Designing a minibinder against a Pseudomonas DUF1652 protein

A site made of an exposed strand edge and a neighbouring helix poses a mixed chemical problem. The strand offers backbone groups for hydrogen bonding, while the side chains around it range from oily methionines to charged glutamates, and a binder has to accommodate them all at once. Here the site belongs to a DUF1652 domain-containing protein from Pseudomonas, and the binder has 94 residues.

The target sequence is MHSKPDIQRVLETAFLPSRCECIIGANDSFSVKLINPASGDIELYVANMPLSELSTSRSIARLVLSLREQRDLMGKMELSMRRLG

The starting binder is MPEPYKLRVVVNDPGIVIRALATVEPVDDDKYRAKVSIWIRPEGDDEGGDGDVEPLEADLIIPKSDVKDIADLAVAIAERVAEYVRAYRRRRRR

All structures and effects on binding come from computer prediction, and none has been measured.

In the starting model, the binder's first strand pairs with the target strand at Tyr45 and Ala47. The next two binder strands face the target helix bearing Met74, Met77 and Met81, and the binder's helix lies against target Tyr45. Each variant is built on the parent sequence, meaning the best design so far, and its changes are kept only if it is predicted to do better.

How would you characterise binding with aspartate in place of Ala78, a binder helix residue resting on target Tyr45? Predicted binding is greatly impaired. The aspartate still meets the ring, but binder Val75 loses Tyr45 and Ala74 loses target Ile42. A new salt bridge from binder Lys6 to target Glu78 does not compensate. Pressing a carboxylate against an aromatic ring probably costs it favourable contact with water.

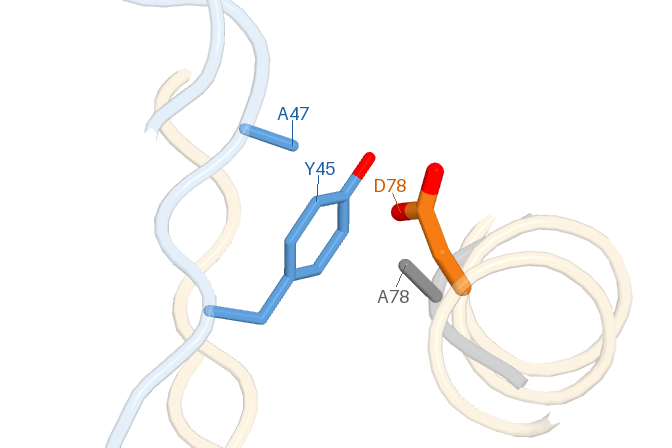
Aspartate in place of binder Ala78 near target Tyr45 and Ala47, with the old side chain gray, the new one orange and the target blue. These views use one predicted model apiece and draw its polar contacts as dashes; some don't hold up in repeat predictions, and the text doesn't count them.

Does recognition improve with asparagine in place of Lys6, tyrosine in place of Val10 and serine in place of Ala71? Val10 pairs with the target strand and packs against its Val46 and Met74, while the other two only graze the target. No, predicted recognition worsens sharply. The tyrosine keeps the backbone pairing but trades Met74 for target Gln70, and Ser71 hydrogen-bonds to target Lys33. The ring may be too large for the valine's space, though no change is tested separately.

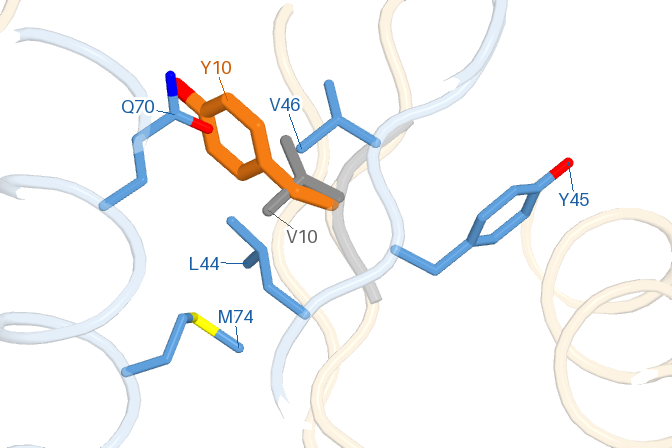
Tyrosine in place of binder Val10, with target Leu44, Tyr45, Val46, Gln70 and Met74.

Could you tell me whether affinity improves with arginine in place of Leu21, which sits on the binder's second strand against target Met74, Met77, Glu78 and Met81? No, predicted affinity drops steeply. The arginine retains Glu78 and Met81, with no salt bridge, and lets go of Met74 and Met77. This methionine-rich surface seems to suit a hydrocarbon better than a charged group.

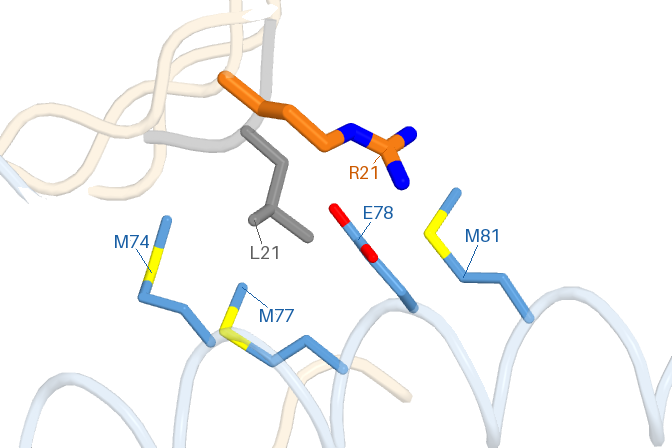
Arginine in place of binder Leu21, with target Met74, Met77, Glu78 and Met81.

Is the binder better or worse with leucine in place of Arg8, isoleucine in place of Trp39 and phenylalanine in place of Ala74? Arg8 lies against target Leu44 and Met74 and forms a salt bridge with Glu78. Trp39 covers target Met77 and Met81, and Ala74 touches target Ile42 and Tyr45. It is predicted to be much worse. The salt bridge disappears, Ile39 no longer reaches Met81, and Phe74 meets the same partners as the alanine. Thinner cover of the target helix or crowding at Tyr45 could each contribute.

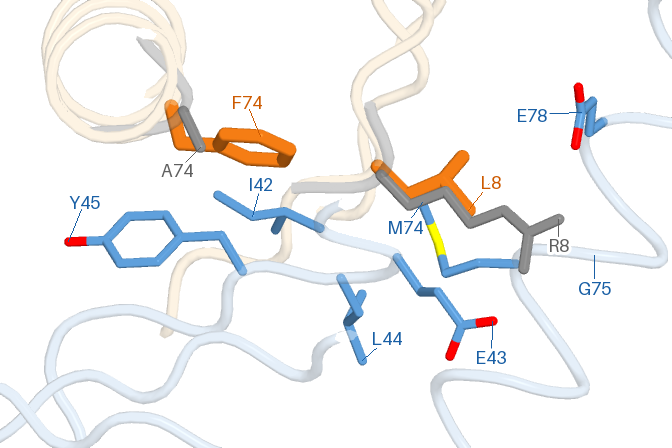
Leucine in place of binder Arg8 and phenylalanine in place of Ala74, with target residues including Ile42, Tyr45, Met74 and Glu78.

What happens to binding with isoleucine in place of Val9, glutamate in place of Arg19 and valine in place of Leu21? Val9 only brushes the target, Arg19 lies along its Leu73, Met74 and Met77, and Leu21 sits among its methionines. Modelled binding is impaired. Glu19 has no lasting contact, Val21 keeps only Met77, and binder Ser37 and Trp39 lose target Met81. The shorter side chains probably leave the target helix poorly covered.

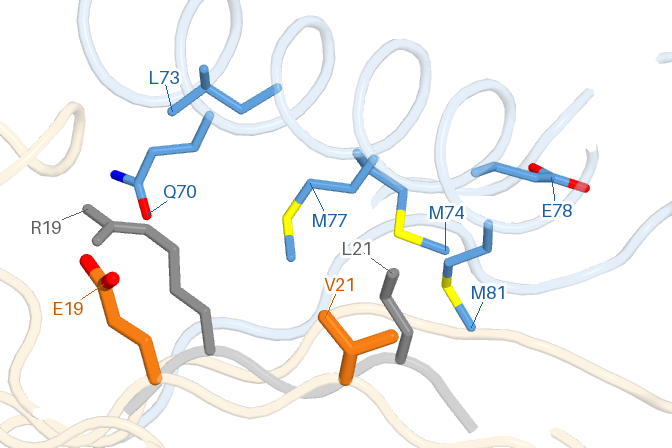
Valine in place of binder Leu21 and glutamate in place of Arg19, with target residues including Leu73, Met74, Met77 and Met81.

Does leucine in place of Arg8, the salt-bridge partner of target Glu78, improve recognition on its own? No, computed recognition worsens. The leucine packs against target Leu44, Gln70 and Met74 and adds a backbone hydrogen bond to Glu43. However, the salt bridge is gone and binder Arg19 comes away from the target helix. The cost may lie in that wider shift rather than in the lost charge.

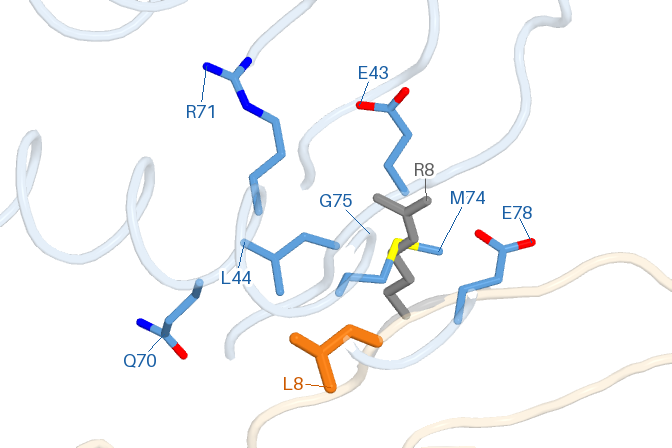
Leucine in place of binder Arg8, with target residues including Glu43, Leu44, Gln70, Met74 and Glu78.

Would you say affinity improves with leucine in place of Ala74, the binder helix residue touching target Ile42 and Tyr45? No, predicted affinity drops. The leucine keeps both partners and also reaches target Lys33, so the contacts alone do not explain the loss. Perhaps the binder helix sits too close to the target to take extra bulk comfortably.

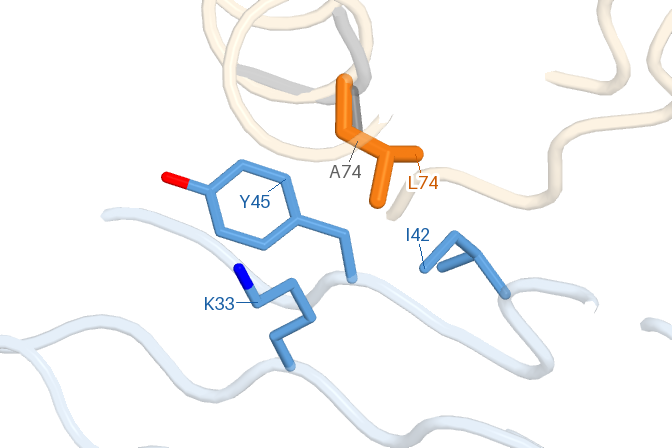
Leucine in place of binder Ala74, with target Lys33, Ile42 and Tyr45.

Does histidine in place of Arg8, which touches target Leu44, Met74 and Glu78, make a better or a worse binder? A better binder, in the model. The histidine hydrogen-bonds to Glu78 and to the backbone of target Glu43, and backbone pairing extends to target Ile42. Binder Lys6 gains backbone bonds to target Asp41 and Ile42 and a salt bridge to Glu78. A more compact side chain may let the strands close together. This variant becomes the parent sequence.

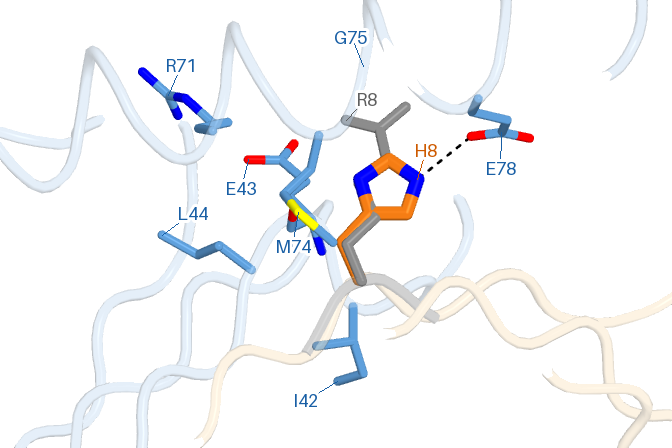
Histidine in place of binder Arg8, with target residues including Ile42, Glu43, Met74 and Glu78.

How does binding fare with serine in place of Val11, valine in place of Ala20 and tryptophan in place of Ala78? The first two hardly touch the target, while Ala78 rests on its Tyr45. Predicted binding is severely impaired, and no reliable bound arrangement emerges. A large indole at such close quarters is a plausible cause, but the other changes could disturb the binder's own sheet.

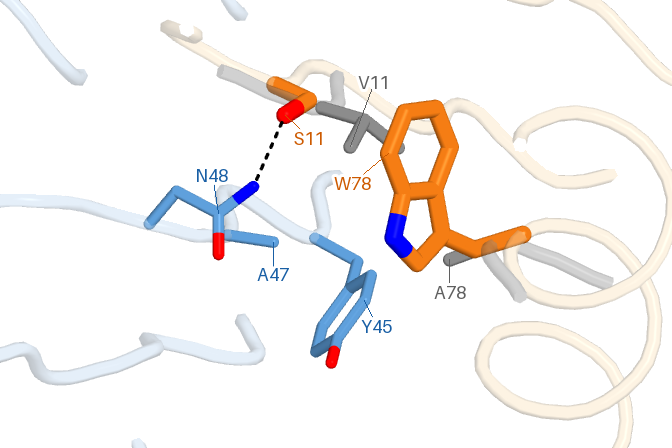
Tryptophan in place of binder Ala78 and serine in place of Val11, with target Tyr45, Ala47 and Asn48.

Is the target better recognised with histidine in place of Arg19, arginine in place of Leu21 and arginine in place of Ala74? The first two lie across target Met74 and Met77, and Ala74 meets target Ile42 and Tyr45. No, predicted recognition is far worse, and the model cannot place the binder with confidence. Arginine at 21 is already unfavourable alone, and another charge in the snug position 74 may add to the problem.

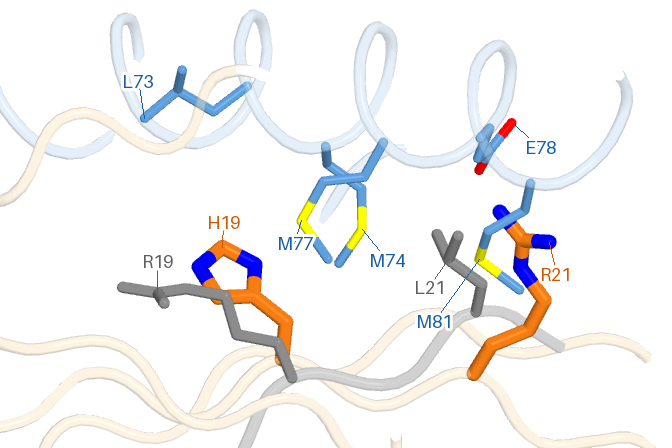
Arginine in place of binder Leu21 and histidine in place of Arg19, with target Leu73, Met74, Met77, Glu78 and Met81.

Can you tell whether affinity improves with phenylalanine in place of Tyr5, asparagine in place of Glu57 and leucine in place of Ala74? Tyr5 grazes target Asp41, Glu57 grazes target Met81, and Ala74 touches target Ile42 and Tyr45. No, expected affinity falls a long way. Positions 5 and 57 make no stable contact. Leu74 again reaches target Lys33, while binder Ala71 loses its backbone bond to that lysine and Val75 leaves Tyr45. This fits crowding by the leucine, though the other changes may share the blame.

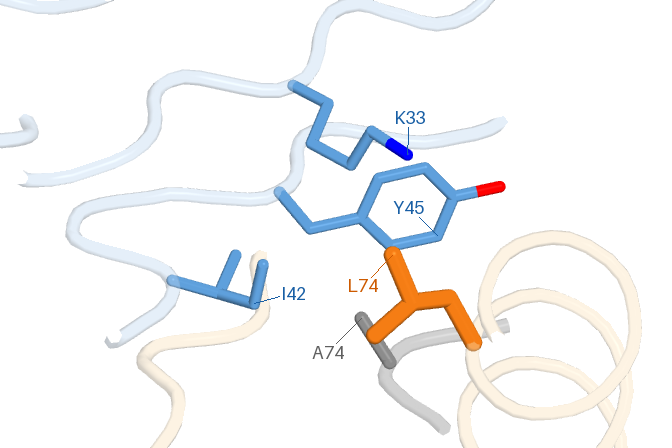
Leucine in place of binder Ala74, with target Lys33, Ile42 and Tyr45.

Is the binder better or worse with arginine in place of Lys6, which bonds through its backbone to target Asp41 and Ile42 and forms a salt bridge with Glu78? Neither; it is predicted to stay comparable, so the lysine remains. Arginine preserves those interactions, while coming close to the like charge of target Arg82. Either basic residue appears to serve.

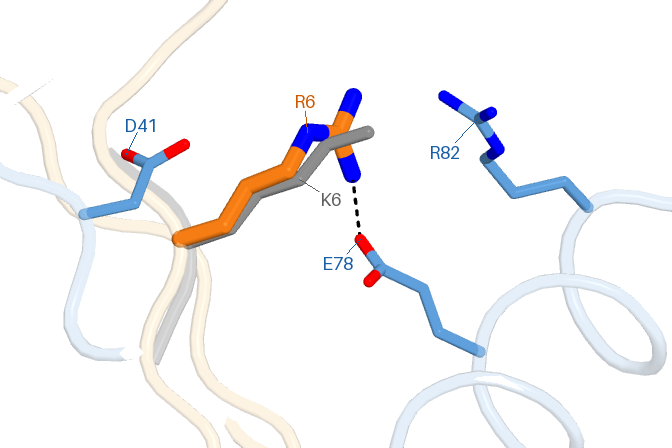
Arginine in place of binder Lys6, with target Asp41, Glu78 and Arg82.

How would you describe binding with proline in place of His8, serine in place of Ala71 and leucine in place of Ala82? His8 hydrogen-bonds to the target strand and Glu78, Ala71 bonds through its backbone to target Lys33, and Ala82 has no regular partner. Predicted binding improves. Pro8 packs against target Glu43 and Met74 and keeps the backbone bond to Tyr45, which proline can accept through its carbonyl. Ser71 hydrogen-bonds to Lys33 and packs against it, and Leu82 just brushes target Asn48. The histidine's other hydrogen bonds and the backbone bonds of binder Lys6 are lost. Proline may stiffen the strand, but no single change can take the credit. All three pass into the parent sequence.

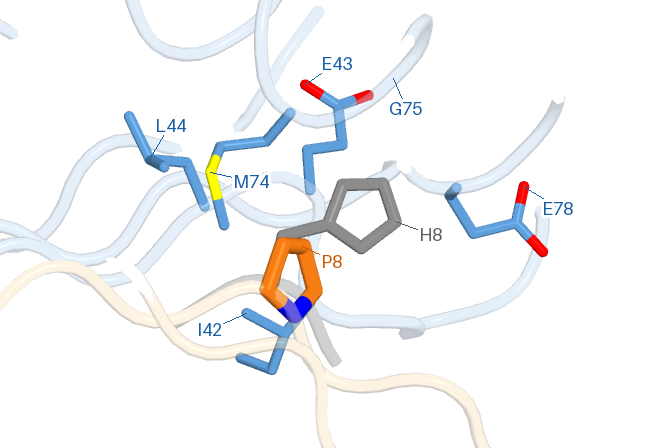
Proline in place of binder His8, with target residues including Ile42, Glu43, Met74 and Glu78.

Does phenylalanine in place of Trp39, which covers target Met77 and Met81 from the binder's third strand, improve recognition? No; modelled recognition is essentially unaffected, and the tryptophan stays. Phenylalanine reaches both methionines, suggesting that the smaller aromatic ring is enough.

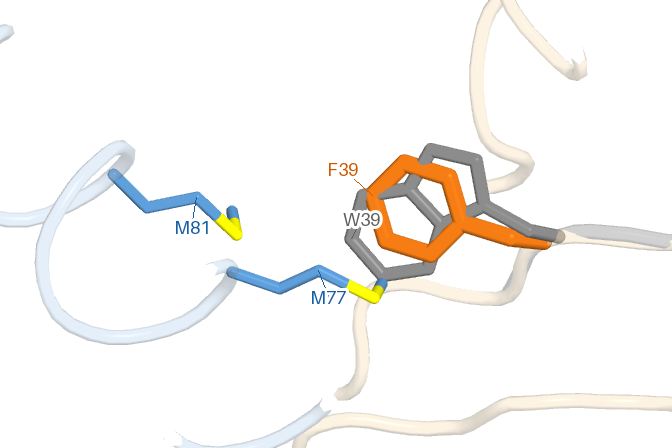
Phenylalanine in place of binder Trp39, with target Met77 and Met81.

Could you say whether affinity improves with aspartate in place of Pro8, isoleucine in place of Val11 and tyrosine in place of Val75? Pro8 touches target Glu43 and Met74, Val11 skims target Ala47 and Asn48, and Val75 rests on target Tyr45. No, predicted affinity drops drastically, with no dependable model of the complex. The aspartate may be repelled by target Glu43 and Glu78, and the tyrosine may crowd Tyr45, but their effects cannot be separated.

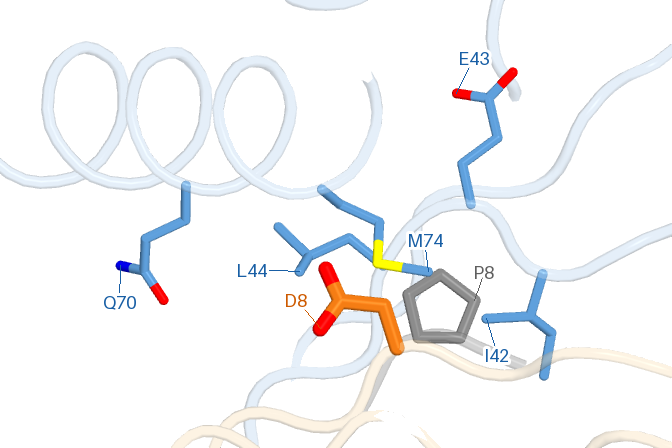
Aspartate in place of binder Pro8, with target Ile42, Glu43, Leu44, Gln70 and Met74.

Do we get a better or a worse binder with valine in place of Asn12, phenylalanine in place of Leu21 and threonine in place of Ser71? Asn12 hydrogen-bonds to target Ala47 through both backbone and side chain, Leu21 sits among the target's methionines, and Ser71 bonds to target Lys33. A worse binder, by prediction. Val12 keeps the backbone pairing and gains contacts with target Asn48 and Met49, but has no side-chain bond to offer Ala47. Phe21 misses target Met77, and Thr71 exchanges Lys33 for target Ile42. Any of these losses could matter.

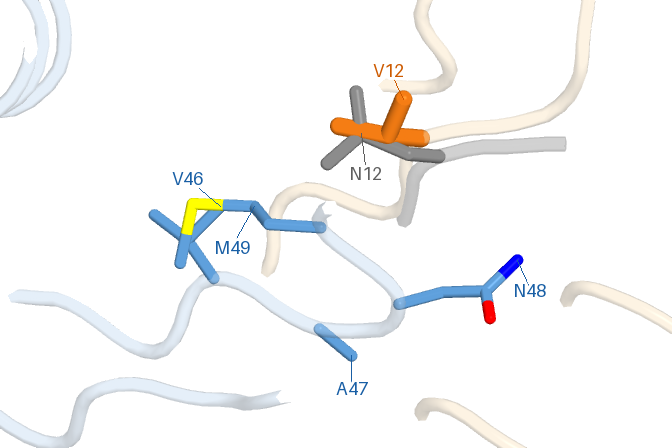
Valine in place of binder Asn12, with target Val46, Ala47, Asn48 and Met49.

What is the binding outcome with aspartate in place of Val10, threonine in place of Asn12 and leucine in place of Ala74? Val10 and Asn12 pair with the target strand, Val10 also packs against target Val46 and Met74, and Ala74 touches target Tyr45. Computed binding is greatly impaired, and the binder finds no convincing position. Aspartate favours strands poorly and would bury a charge among oily neighbours, a likely burden on top of the leucine already found unfavourable.

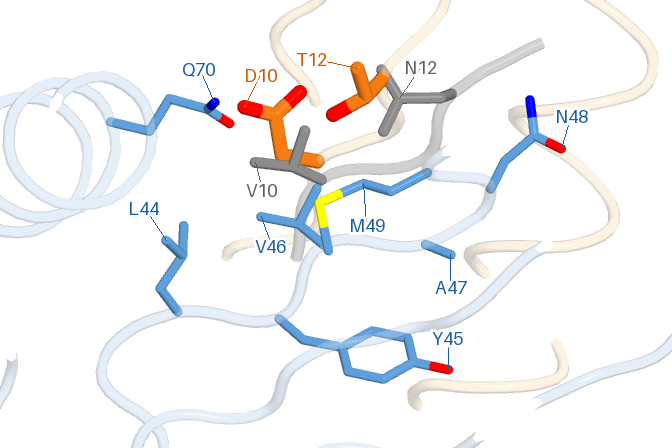
Aspartate in place of binder Val10 and threonine in place of Asn12, with target residues including Tyr45, Val46, Ala47 and Asn48.

Does glutamate in place of Asp59, which lies on the binder's fourth strand without steady target contact, improve recognition? No; predicted recognition is about the same, and the aspartate stays. The glutamate also makes no lasting contact, as might be expected for a conservative change away from the interface.

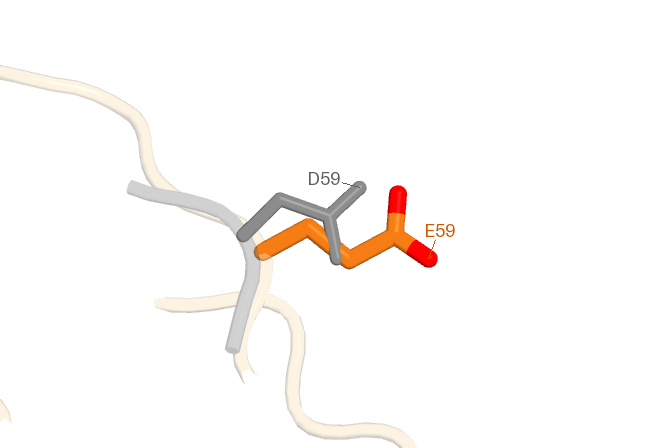
Glutamate in place of binder Asp59, with no target residue near enough to be drawn.

The best design overall has proline in place of Arg8, serine in place of Ala71 and leucine in place of Ala82. It is predicted to bind better than the starting binder, and its interface is modelled with confidence.

Its sequence is MPEPYKLPVVVNDPGIVIRALATVEPVDDDKYRAKVSIWIRPEGDDEGGDGDVEPLEADLIIPKSDVKDISDLAVAIAERVLEYVRAYRRRRRR

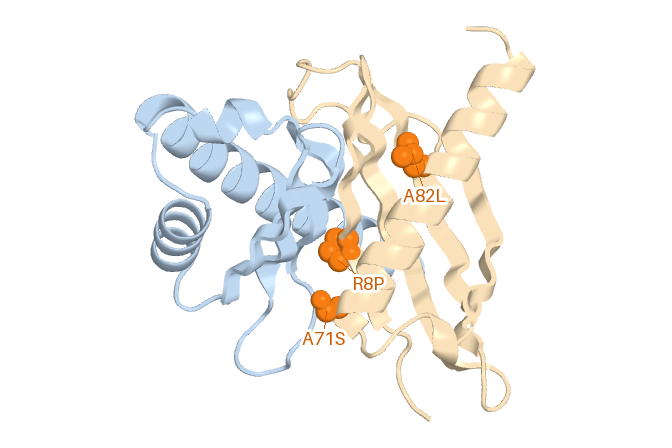
The final complex, with the target pale blue, the binder pale orange and the side chains that differ from the start as orange spheres.

The predictions favor a binder that pairs with the target strand at Tyr45 and Ala47 through binder positions 8, 10 and 12. At 8, histidine does better than arginine and leucine does worse, while proline appears in the best design together with Ser71, the partner of target Lys33, and Leu82. Valine at 10 supplies compact hydrophobic packing, and asparagine at 12 adds a side-chain hydrogen bond, though neither position is changed alone.

Over the target's methionine-rich helix, the predictions favor leucine at binder position 21, the long arginine side chain at 19 and an aromatic ring at 39. Against target Tyr45 they favor small nonpolar residues: alanine at 74 and 78 and valine at 75. The clearest things to avoid are arginine at 21, aspartate at 78 and leucine at 8 or 74. Acids at 8, 10 or 19 and large rings at 10, 74, 75 or 78 are also suspect, although they appear only in combination with other changes.